# A minibinder along the loops of dihydroneopterin aldolase

An asparagine flanked by prolines sits in a long loop of 7,8-dihydroneopterin aldolase, a folate-pathway enzyme, here from an FCB group bacterium. A 93-residue minibinder was modelled against this loop and its surroundings, then mutated one position at a time. Nothing was measured in a lab: every structure and outcome was computed.

Target sequence: MTDRLRLMNLVFHAYHGLLPEEERLGQRFEVDVELLLDLAAAGRADEPQLTVDYTDALALVEQIVTQRRFGLVEALAEALAEGIRQRFSTLEGVIIRVRKPNPPVATTFDGLEVEIERRWAPS

Starting binder: GEIIIKLREALEALTKRIEETDDEAVAEQLAHNLRKLKKYASDDEDEEYEFAPYGEGVYYLKSGDNVNNLNLGALSEEQQDEFVDDVKEIANR

Backbone model:
Amino acid sequence: MTDRLRLMNLVFHAYHGLLPEEERLGQRFEVDVELLLDLAAAGRADEPQLTVDYTDALALVEQIVTQRRFGLVEALAEALAEGIRQRFSTLEGVIIRVRKPNPPVATTFDGLEVEIERRWAPS
Amino acid sequence: GEIIIKLREALEALTKRIEETDDEAVAEQLAHNLRKLKKYASDDEDEEYEFAPYGEGVYYLKSGDNVNNLNLGALSEEQQDEFVDDVKEIANR
């Protein structure tokens, strides 16, 4: 079991989606990020270089969500996971959740969510 | 086209439709969508929104970057038109 640092329910207005209405009007997106890393050393030593600066992670997520556009929420999630991998090389992995809580469809439901997990620890 | 309304006028029209609907399943679906609108729209019920059709069974309420889809898919096309008339009537009071 790997320790986790969670960024919970980041909220954005963005234009991802295949529907013309999604591209034209945008909608609310919600993002969770779980950074998978060993937190024990940083916690015992109280040393910031032994953990991830979560403010850098927040800025990276915002950059990807608001400055790029994807047709699929799966692609957005993948881009977030890859961006995090490239920026924070010490992570053992990441879990990304992307939600469209109010998509422009006539179905009554709570919205949709994609969740992916990517791990990079040596095999 | 679009019309300009206050959020509370859309909420009031939707509440009225829920109360008037005899079909329990339709009322429950409209109530679900009312709760979503209350949850995600502005806290300021006097904020003005563009209100317009979007596609089959869906309308939008837009104020700048605050865009909310109003799902009327539980209603027939005729009932959706009646809802729009209700919104206009409330907005013109």

## The proline-rich loop and its neighbors

The first design carried V58→L, on the binder's third strand, and was predicted to bind more tightly than the start. Valine had rested on the target's P104, V105 and A106; leucine kept V105 and A106. Binder N69 gained a hydrogen bond to the target's P103 backbone, while binder N71 lost one to T107. The longer side chain may have settled the sheet differently against the loop. L58 was carried forward.

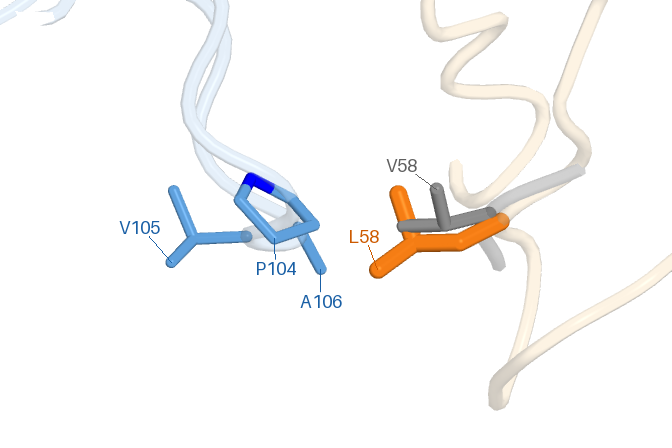
V58→L beside target P104, V105 and A106, with the old side chain gray, the new one orange and target residues blue. Only one of the repeated predictions is pictured each time, with dashes for its possible hydrogen bonds; the text counts only contacts that most of the models share.

With Y40→N, on the binder's second helix, predicted binding became far weaker. Tyrosine had packed against the target's R28, P101 and N102, and with asparagine the binder could not be placed reliably. A short amide probably could not replace the ring's broad surface.

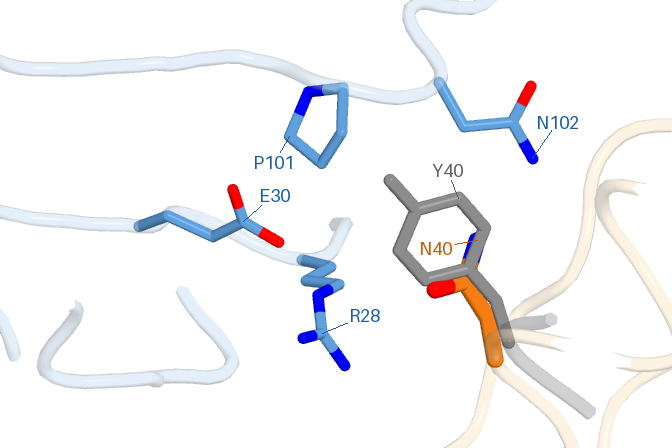
Y40→N with target R28, E30, P101 and N102.

The H32→N design's predicted affinity decreased. On the same helix, histidine had touched the target's T108 and F109 and hydrogen-bonded to the F109 backbone. Asparagine reached only T108. Contacts also shifted around binder K36 and N69, but losing hold of F109 seemed the likeliest cause.

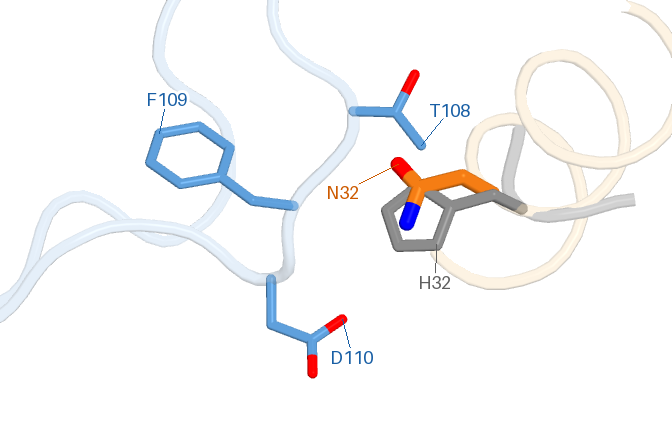
H32→N with target T108, F109 and D110.

For Y54→N, on the binder's second strand, the computed outcome was essentially no change. Tyrosine had covered the target's E21, L25 and P104, whereas asparagine met only E21. Binder N69 also lost its bond to the target's P103. Apparently neither that bond nor the ring was essential, and Y54 stayed.

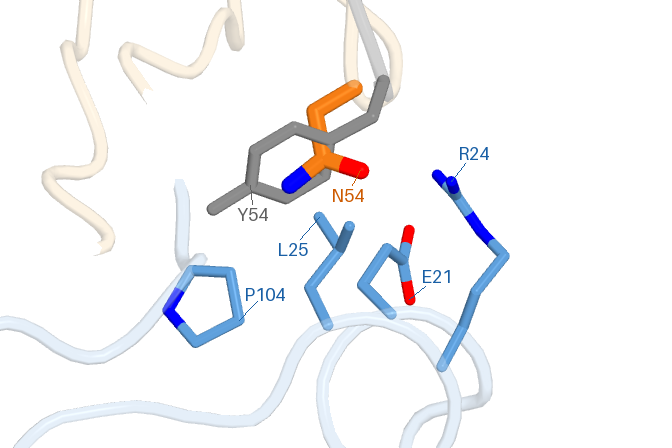
Y54→N with target E21, R24, L25 and P104.

H32→Y was predicted to bind far more loosely than the best design so far. Tyrosine preserved histidine's contacts with the target's T108 and F109, backbone hydrogen bond included. Binder K36, however, lost its own bond to the F109 backbone and its contact with D110. The larger ring may have crowded this lysine, one helical turn away.

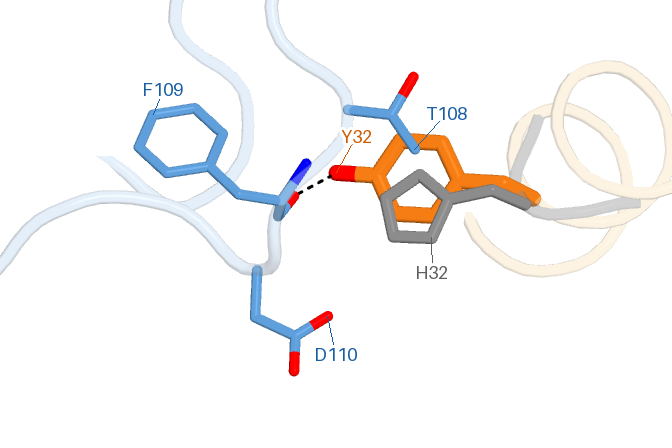
H32→Y with target T108, F109 and D110.

Taken on its own, Y40→R strongly disfavored binding in the prediction. No dependable pose replaced the one in which tyrosine lay on the target's R28, P101 and N102. Arginine had ample length, but it lacked the aromatic ring and may have brought positive charge too close to R28.

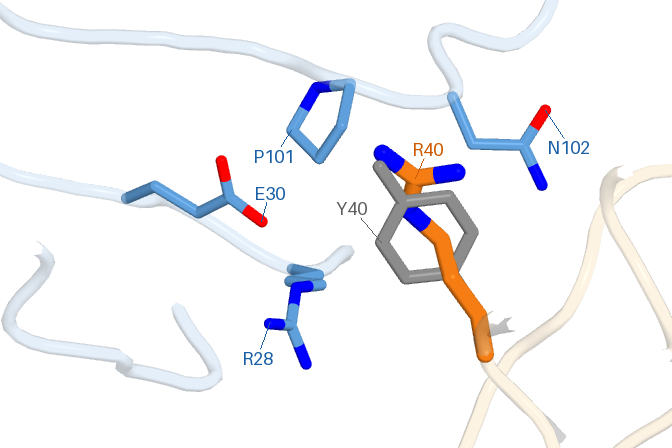
Y40→R with target R28, E30, P101 and N102.

## The patches around target L25 and P101

Next came Y54→M, a design expected to bind about as tightly as the best so far. Methionine retained tyrosine's contacts with the target's E21 and P104 but let go of L25. Since asparagine had also been tolerated, this position seemed undemanding. Tyrosine was retained.

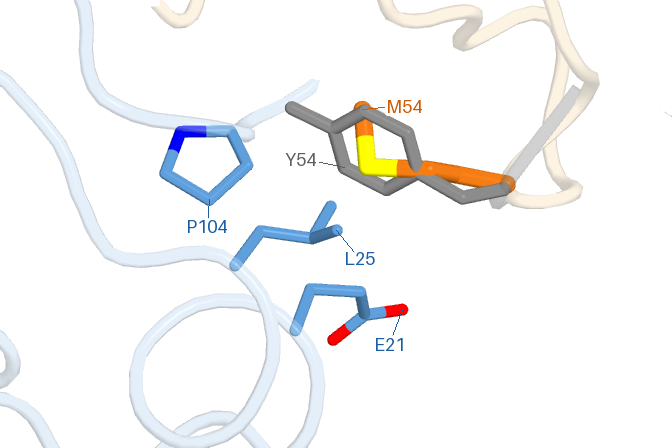
Y54→M with target E21, L25 and P104.

With Y60→P, the binder was predicted to hold the target much less tightly. This third-strand tyrosine had leaned on the target's L25, and the mutant had no trustworthy pose. Proline removed the aromatic surface and, lacking a backbone NH, may also have disturbed the sheet.

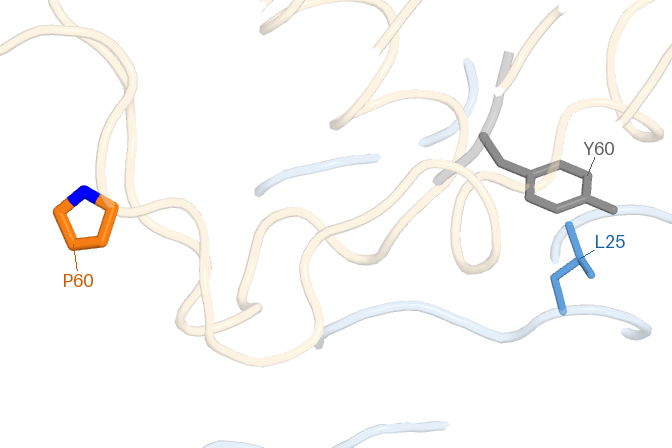
Y60→P near target L25, with the variant laid onto the earlier design's pose.

The N71→T design roughly maintained its computed affinity. On the binder's fourth strand, asparagine had packed against the target's A106 and hydrogen-bonded to its backbone. Threonine kept the packing and bonded to T108 instead, apparently an even trade. N71 remained.

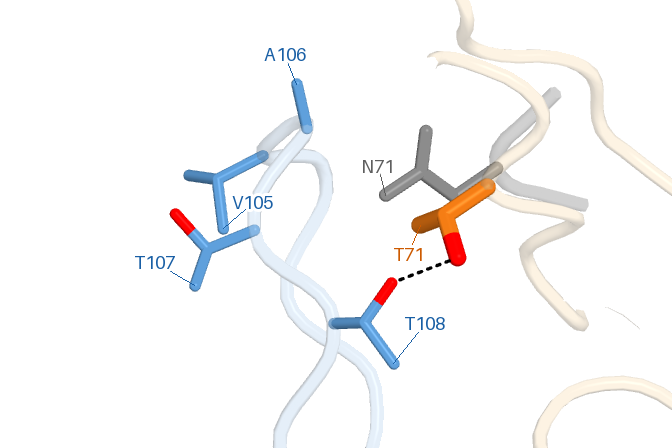
N71→T with target V105, A106, T107 and T108.

The predicted outcome of Y40→F was a loss. Phenylalanine still lay on the target's R28 and P101 but no longer touched N102, and binder N69 lost its bond to P103. The ring appeared to preserve the pose where asparagine and arginine had not. Tyrosine's hydroxyl evidently added something, although no hydrogen bond was seen for it.

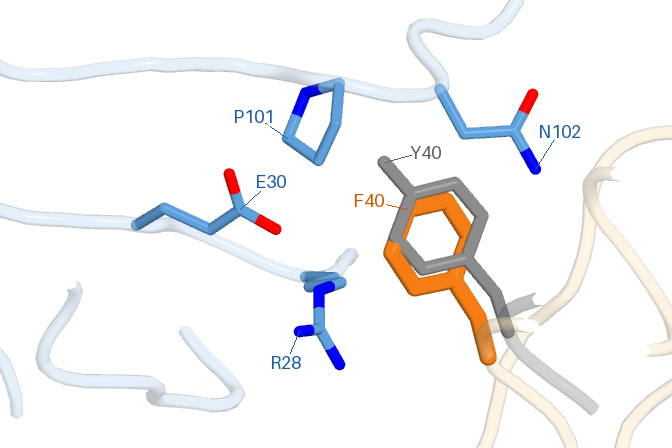
Y40→F with target R28, E30, P101 and N102.

Y60→L came out far looser than the best design so far in the prediction. Where tyrosine had packed on the target's L25, leucine left the complex without a convincing arrangement. Leucine is hydrophobic and fits strands, so proline's backbone could not be the whole story here. Tyrosine's shape probably mattered, perhaps to the binder's own fold too.

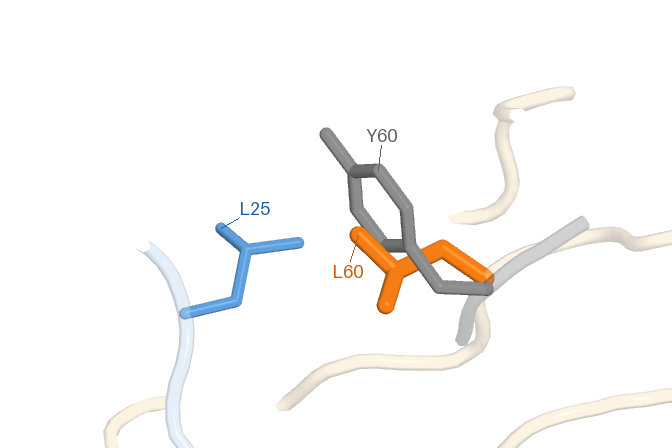
Y60→L near target L25.

K62→I, farther along the third strand, was computed to disfavor binding. Isoleucine packed on the target's L25 as lysine had. Binder Y54 slipped off L25, but that contact had been dispensable earlier, so the contacts did not explain the decline.

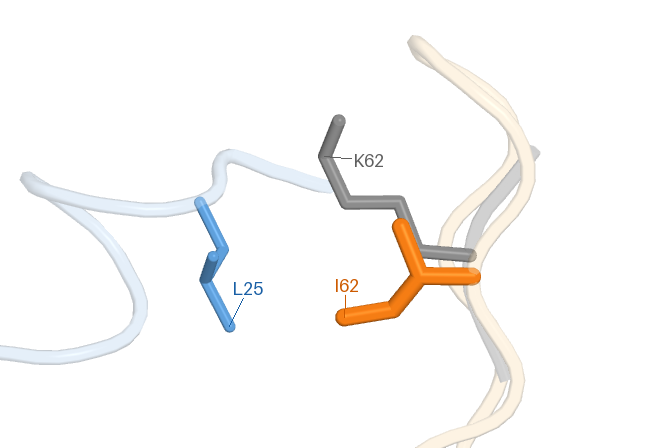
K62→I beside target L25.

The design with Y40→Q was predicted to be a far looser binder than the best so far. Tyrosine's packing on the target's R28, P101 and N102 again gave way to an uncertain pose. Glutamine's extra reach over asparagine did not help, supporting the idea that this patch suited an aromatic ring.

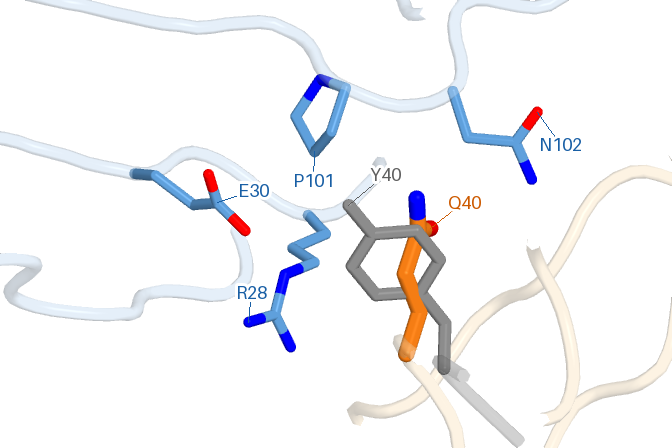
Y40→Q with target R28, E30, P101 and N102.

## From the target's helix to T108

With N69→Y, on the binder's fourth strand, the model bound the target far more tightly. Asparagine had engaged only the proline-rich loop, hydrogen-bonding to the backbone of the target's N102 and P103 and touching P104. Tyrosine packed against the target's E21, L25, N102 and P104. Its side chain hydrogen-bonded to the backbone of E21 and G26, while its own backbone bonded to N102.

The ring thus bridged the target's helix and loop, with its hydroxyl anchored at the far end. That probably outweighed binder Y54 leaving the target's L25 and binder L58 leaving V105. Y69 was carried forward alongside L58.

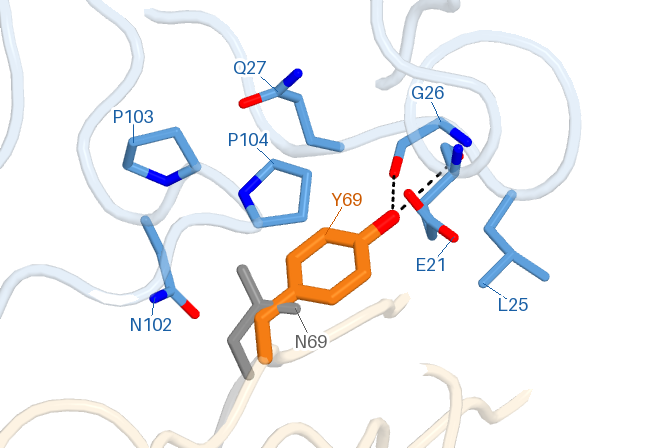
N69→Y with target E21, L25, G26, Q27, N102, P103 and P104.

On this new background, predicted affinity held about steady with K62→R. Arginine only grazed the target's L25, on which lysine had packed. Given the isoleucine result, a long, charged side chain may have mattered more here than contact with L25. K62 was kept.

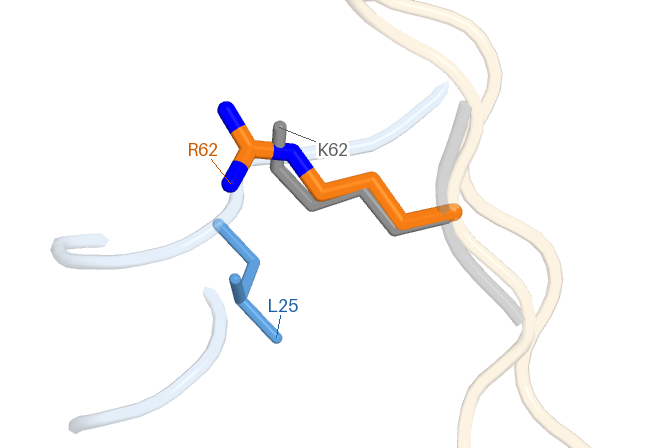
K62→R near target L25.

The modelled effect of Q29→L, on the binder's second helix, was negligible. Glutamine's hydrogen bond to the target's T108 became a packing contact, and binder H32 gained a hydrogen bond to the target's D110. Threonine offers both a hydroxyl and a methyl group, which may explain why either partner served. Q29 stayed.

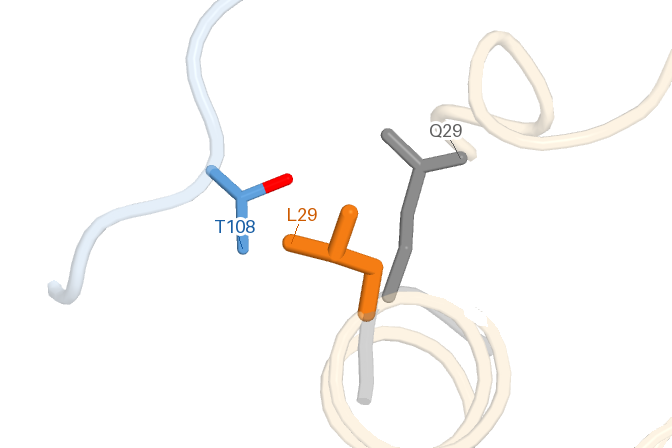
Q29→L beside target T108.

## The whole interface

The best design overall combined V58→L/N69→Y. It had a confidently modelled interface and was predicted to bind far better than the start.

Final binder: GEIIIKLREALEALTKRIEETDDEAVAEQLAHNLRKLKKYASDDEDEEYEFAPYGEGLYYLKSGDNVNYLNLGALSEEQQDEFVDDVKEIANR

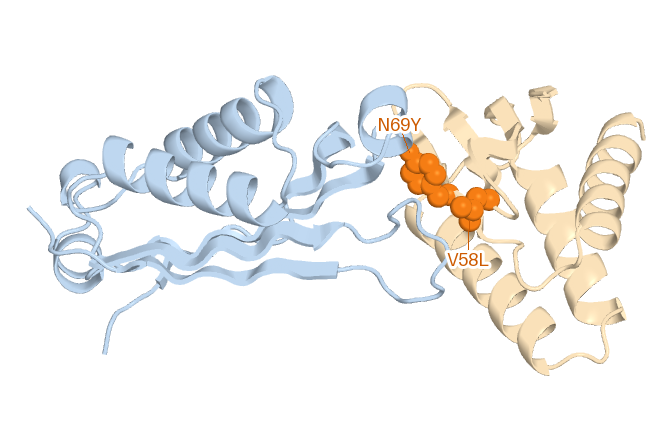
The final complex, with the target pale blue, the binder pale orange and the side chains that differ from the start as orange spheres.

The predictions favored tyrosines at three binder positions: 69, spanning the target's L25 and proline-rich loop while bonding to backbone; 40, lying on R28 and P101; and 60, against L25. They also favored histidine at binder position 32, compact enough to share the target's F109 backbone with binder K36, and leucine over valine at 58, beside the target's A106. Binder K36, D65 and V67 contacted the target too, but were never varied.

Binder positions 29, 54 and 71 tolerated the substitutions tried, and 62 accepted lysine or arginine. The predictions argued against isoleucine at 62, asparagine or tyrosine at 32, proline or leucine at 60, and every replacement tried at 40, especially those without an aromatic ring.